# Reshaping a minibinder for a YCII-related protein

Our target is a YCII-related domain-containing protein from Francisellaceae.

Target sequence: MQIHIIDLHYLVEENEVAKIRPAHRDFLDIGYKEGVFLASGPKIPKTGGIILALGSIETIKKFIKKDPFYLHEIAKYSFKTFDAVKHADVLTNL

Starting binder: SKELSDEELDKLAEEAQEYVRKKYKGYSVEELMAGALKYLEEKGLPKAVNIVVSTSKKGVYVNVFRAR

Backbone model:
């Protein structure tokens, strides 16, 4: 199972991030419903966020281009992919 | 209902985006959403899609996704 780690690094101050965050969350909810996103949340410390995604990297990158944080240049995106050769049983039927 | 390609959905999203940019300058995100939905409904796009509308100093964006 391939899991994509999508690292978002904020390019703007929190007050600008907060203006777009509701739309970003709506986008994430669609990703969850589509089965594209597994989990997401702010980093600790909150310099950005992480999104965990499933499927082909090409599909994920096309999906990410519709993220309000991408469109409004709120964050810089980087991608890491790993093969989850071992994983918890909760991930077996995703 | 007819099944649209990803390219056709993206084109409709761009059309809805241009529609709200012209008709709803300075409106709230909720009003922009309503305008975009109205445009898409008039084009015959059914409940089989979800939309996301966002706005900033960079402008208004409308994106359309398949509903599953």
């Amino acid at each position: 199972m391939q899991i994509h780690i999508i690292d978002l690094h904020y390019l703007v101050e929190e007050n600008e991030v907060a203006k777009i965050r509701p739309a970003h969350r709506d986008f994430l909810d669609i990703g969850y419903k589509e089965g594209v996103f597994l989990a997401s949340g702010p980093k600790i410390p909150k310099t950005g966020g992480i999104i965990l995604a499933l499927g082909s990297i090409e599909t994920i990158k096309k999906f990410i281009k519709k993220d309000p944080f991408y469109l409004h240049e709120i964050a810089k995106y980087s991608f890491k992919t790993f093969d989850a050769v071992k994983h918890a049983d909760v991930l077996t039927n995703l | 209902s007819k099944e649209l390609s990803d390219e056709e959905l993206d084109k409709l999203a761009e059309e809805a985006q241009e529609y709200v940019r012209k008709k709803y300058k300075g409106y709230s995100v909720e009003e922009l959403m309503a305008g975009a939905l109205k445009y898409l409904e008039e084009k015959g796009l059914p409940k089989a899609v979800n939309i996301v509308v966002s706005t900033s100093k960079k402008g208004v964006y409308v994106n359309v996704f398949r509903a599953r």

Every structure and outcome we discuss is computed, and none has been checked by experiment.

## The two strands and the C-terminal end

We begin on the binder's first strand with S54->Q, which ranks far lower than the starting design. The serine lies against target P68 and H72 and hydrogen-bonds to the histidine. With glutamine, the binder cannot be placed reliably, which suggests there is little room here. The starting design remains our parent, the one we build on.

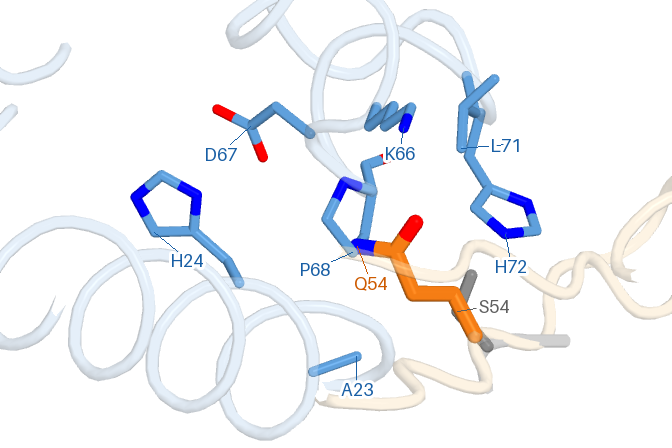
S54->Q overlaid on the parent's pose, with the old side chain gray, the new one orange, and target residues, including P68 and H72, blue. The close-ups each come from a single predicted structure, whose polar contacts are dashed; the text goes by what most predictions agree on, which may be fewer bonds.

On the second strand, N63->S is predicted to strengthen binding. Both side chains touch target K66, but serine adds a hydrogen bond to its backbone, and binder V52 now reaches target A23. The shorter side chain may let the strands settle closer. This variant becomes the parent.

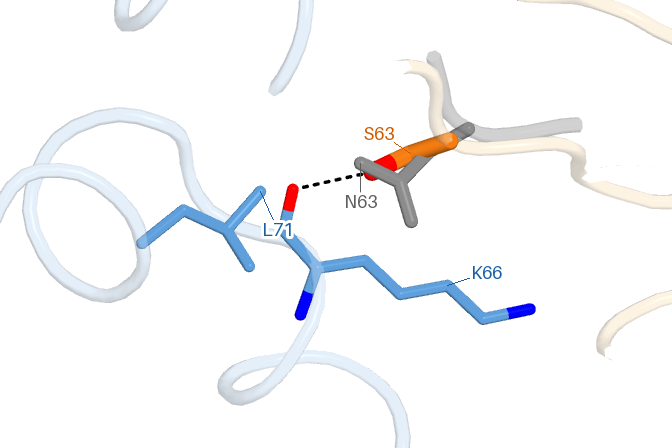
N63->S beside target K66 and L71.

At the binder's last residue, R68->Q leaves the ranking about where it was. Arginine only grazes target E34 in the parent, and glutamine finds no lasting partner. A salt bridge appears between binder D6 and target K62, with no net benefit, so we keep the parent.

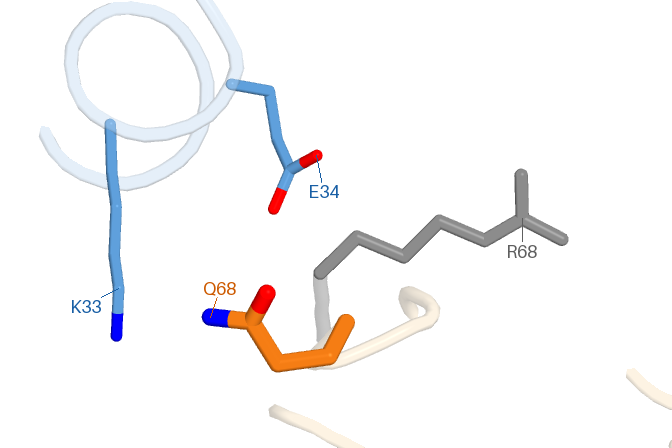
R68->Q near target K33 and E34.

Back on the first strand, S54->T comes out far behind in the prediction. Threonine preserves the contacts with target P68 and H72, hydrogen bond included, and binder E7 gains a salt bridge to target K62. But binder V52 loses target A23 and D26, and binder S63 loses its bond to the target backbone. As with glutamine, extra bulk seems to be the trouble: even a methyl group may shift how the strands sit.

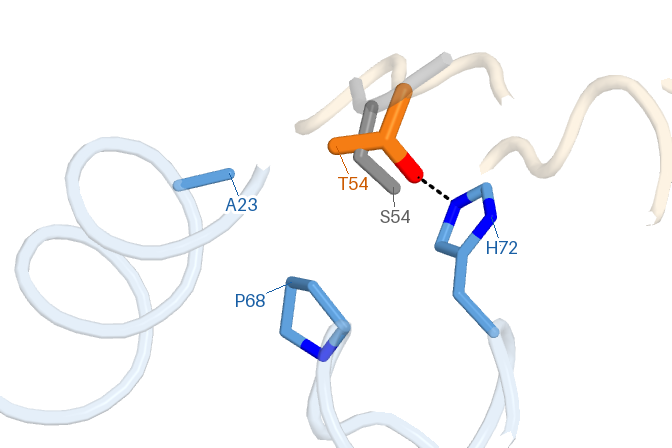
S54->T with target A23, P68 and H72.

With R68->L, the variant is roughly level with the parent. Leucine rests against target E34 more fully than arginine does, yet neither that contact nor the lost charge seems to matter much. Arginine stays.

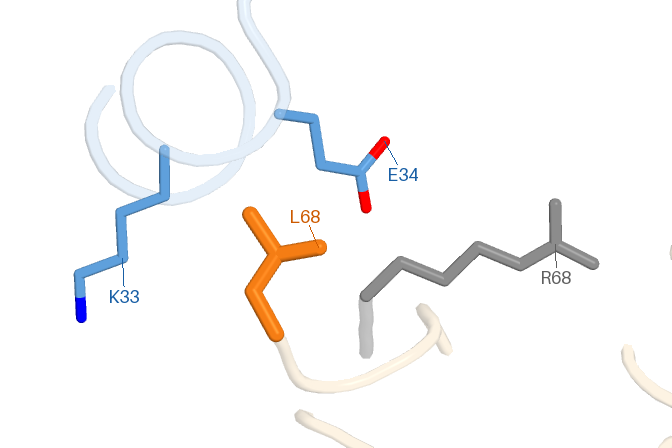
R68->L near target K33 and E34.

## Around the target's hydrophobic patch

Now we combine S54->D, Y61->Q and F65->V, and the variant ranks far lower. In the parent, binder Y61 leans on target L71 and H72, while binder F65 nestles among target F27, I30, F63 and K66. The mutations remove both rings and put a charge where the small serine was, and no dependable arrangement emerges. Any of them could be responsible.

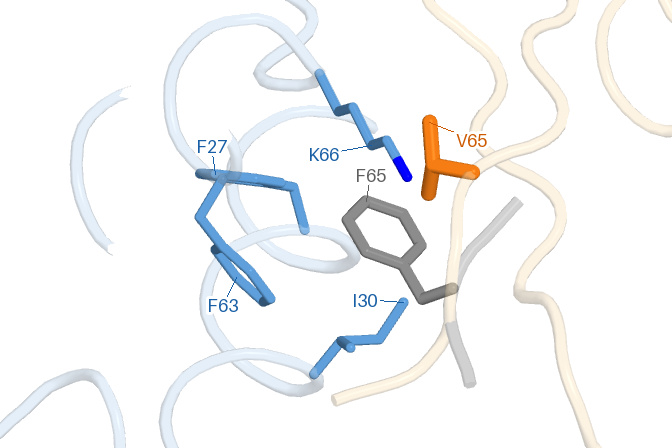
F65->V overlaid on the parent's pose, with target F27, I30, F63 and K66.

Together, F65->N, A67->Q and R68->M are predicted to weaken binding greatly. Of the ring's partners, asparagine retains only target I30. The new glutamine brushes target K33 in place of E34, and methionine lies against E34. Binder V52 also loses its packing, and binder S63 its hydrogen bond. Since other mutations at position 68 make little difference, the missing ring is the likeliest cause, though this variant does not isolate it.

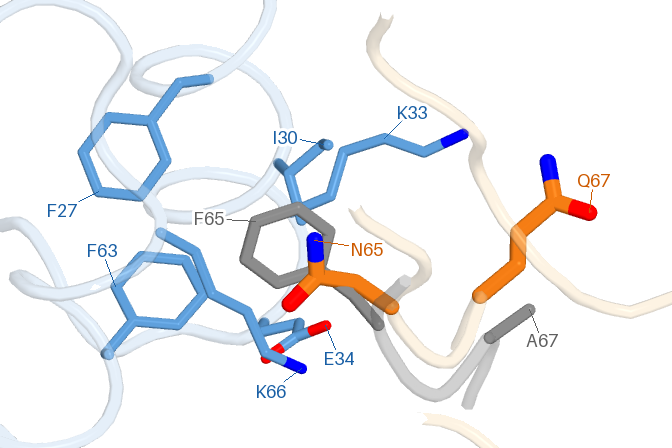
F65->N and A67->Q with target F27, I30, K33, E34, F63 and K66.

The next variant carries E31->V, V52->I and T55->Q, and it comes out ahead in the prediction. Binder V52 touches target A23 and D26, whereas the larger isoleucine meets D26, F27 and I30. Binder position 31 stays off the interface, and position 55 still just skims target I20 and H72. Better coverage of the hydrophobic patch plausibly outweighs what is lost, namely binder S54's contact with target P68 and binder S63's hydrogen bond. We cannot divide the credit, and all three mutations enter the parent.

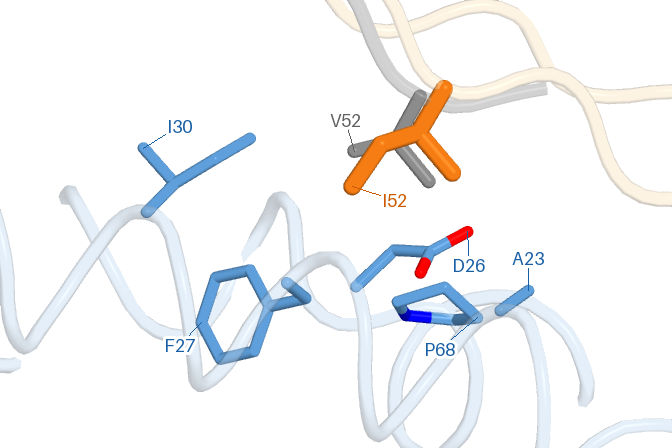
V52->I among target A23, D26, F27, I30 and P68.

## The loop between the strands

K58->S makes little difference to predicted binding. The binder gives up the lysine's salt bridge and packing with target E73, and the serine hydrogen-bonds to target H72 instead. Binder R68 also slips off target E34. One polar contact may be standing in for another, and the parent is unchanged.

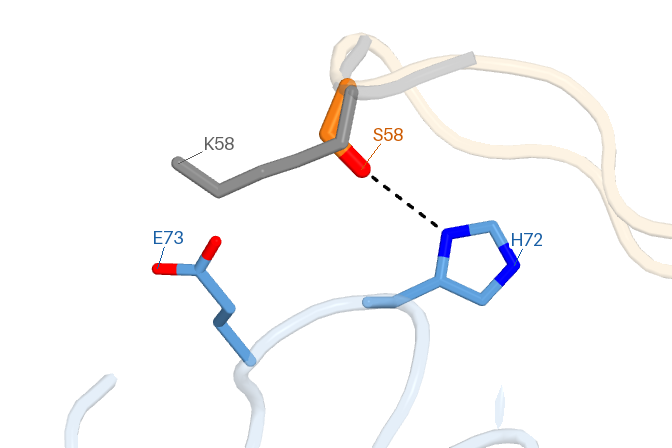
K58->S beside target H72 and E73.

What about K58->R? It ranks about the same as the parent. Arginine keeps the salt bridge to target E73 and adds packing against target H72 and a hydrogen bond to its backbone. Such contacts may be worth little on a loop, where water can compete for them. We stay with lysine.

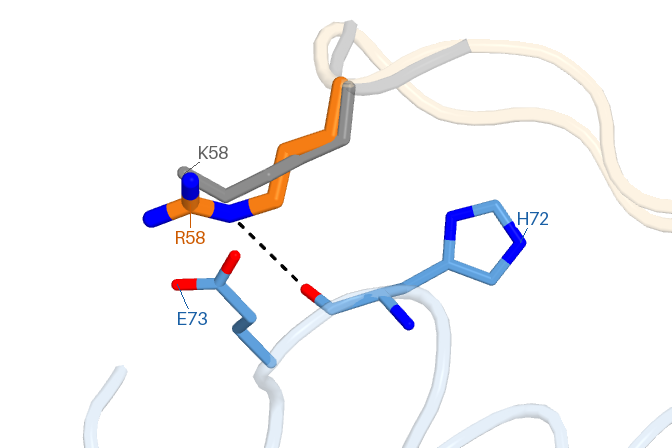
K58->R beside target H72 and E73.

## The second strand and target K66

F65->Q, on its own, is predicted to weaken binding. Glutamine still reaches target I30 and K66 but loses the aromatic residues, target F27 and F63. A polar amide is apparently a poor substitute for a flat, nonpolar ring in this company, so phenylalanine stays.

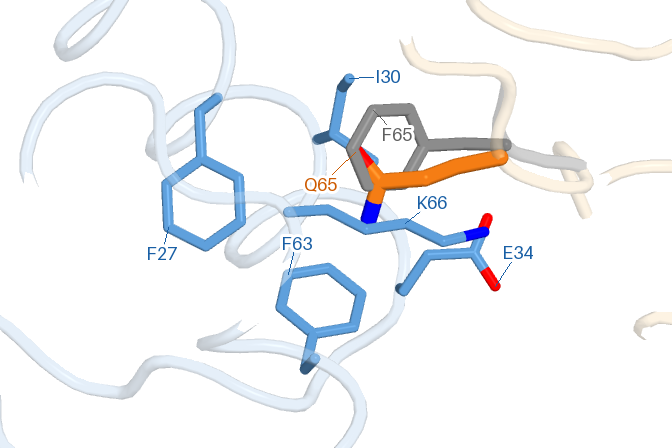
F65->Q with target F27, I30, E34, F63 and K66.

Two residues back, S63->D falls far behind in the prediction. The parent's serine sits against target K66, but the variant has no trustworthy docked position. You might expect aspartate to pair well with a lysine. However, this position can approach the target's backbone, where a carboxylate could be costly to shield from water. Asparagine also ranks below serine here, which fits a preference for something small and neutral.

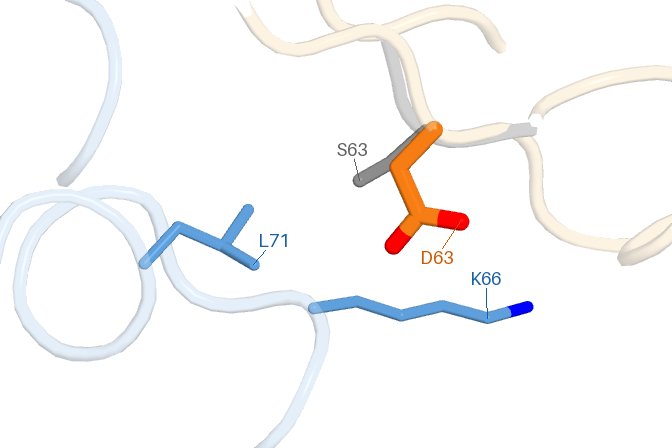
S63->D overlaid on the parent's pose, with target K66 and L71.

## The first helix and the first strand

In the binder's first helix, A16->I ranks higher and joins the parent. Neither residue makes a lasting contact with the target. Yet binder I52 adds target A23 to its partners, and binder S63 regains its hydrogen bond to the backbone of target K66. Perhaps the larger side chain adjusts the binder's internal packing, although the contacts do not tell us how.

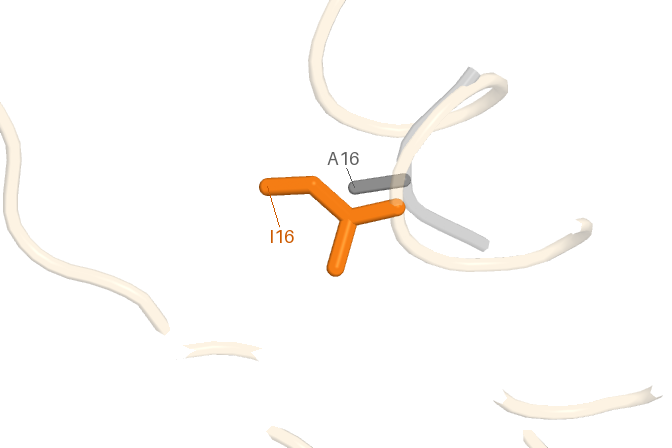
A16->I, with no target residue close enough to be drawn.

Combining Q17->R, N50->L and I51->V produces roughly a tie. Binder positions 17 and 51 have no stable target partner before or after. Leucine at position 50 turns a glancing contact with target I30 into a fuller one, but the set brings no net gain and is not carried forward.

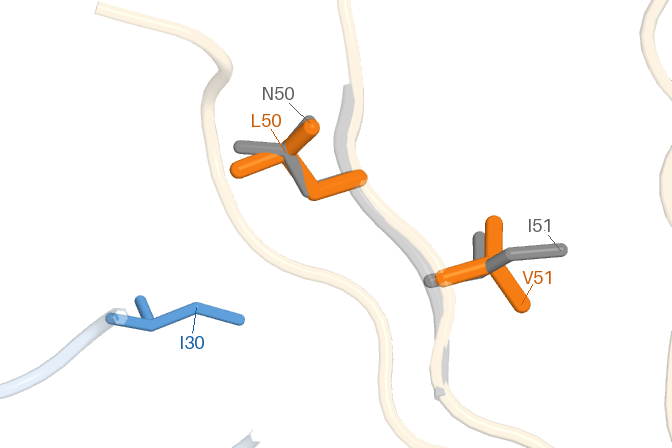
N50->L and I51->V with target I30.

With I52->W, S56->W and V64->D, the ranking drops sharply. In the parent, binder I52 covers target A23, D26, F27 and I30, binder S56 hydrogen-bonds to target H72, and the backbone of binder V64 bonds to target K66. The variant's placement is too uncertain to read. The tryptophans may crowd the interface, or aspartate, a poor strand former, may unsettle the sheet.

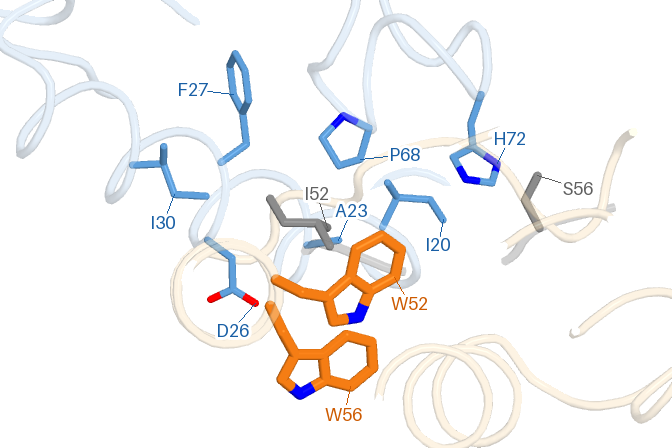
I52->W and S56->W overlaid on the parent's pose, with target residues including A23, F27, I30 and H72.

Q55->V leaves predicted binding essentially unchanged. Valine, like glutamine, makes only faint contact with target I20 and H72, so this side chain probably contributes little. We keep glutamine.

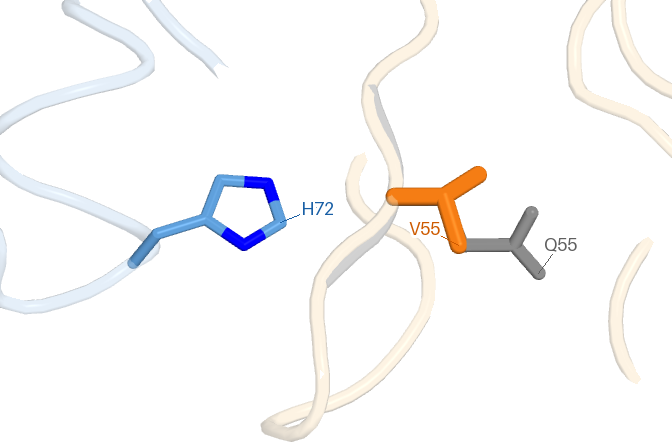
Q55->V near target H72.

## The interface as a whole

The best design carries A16->I, E31->V, V52->I, T55->Q and N63->S. It ranks far higher than the start, and its interface is predicted with confidence.

Final binder: SKELSDEELDKLAEEIQEYVRKKYKGYSVEVLMAGALKYLEEKGLPKAVNIIVSQSKKGVYVSVFRAR

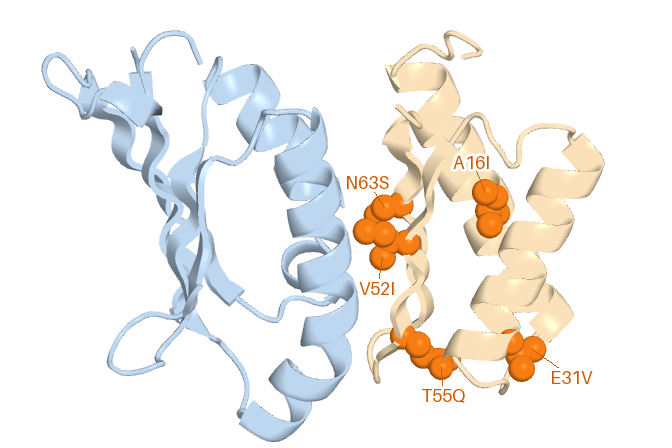
The final complex, with the target pale blue, the binder pale orange, and side chains that differ from the start as orange spheres.

So what does this target want? The predictions favor nonpolar coverage of target F27 and I30. That means phenylalanine at binder position 65, which also reaches target F63, and probably a medium-sized aliphatic residue such as isoleucine at 52. They favor small, neutral serines at binder positions 54 and 63, hydrogen-bonding to target H72 and the backbone of target K66, respectively. Away from the interface, isoleucine is preferred to alanine at binder position 16.

In the modelled complex, binder S56 and Y61 also engage target H72, the backbone of binder V64 holds target K66, and binder D6 and D10 form salt bridges with target K62 and K66, though none of these is tested alone. Binder positions 55, 58 and 68 tolerate the substitutions tried. What the predictions tell us to avoid is added bulk at binder position 54, a negative charge at 63, and a polar replacement for the ring at 65.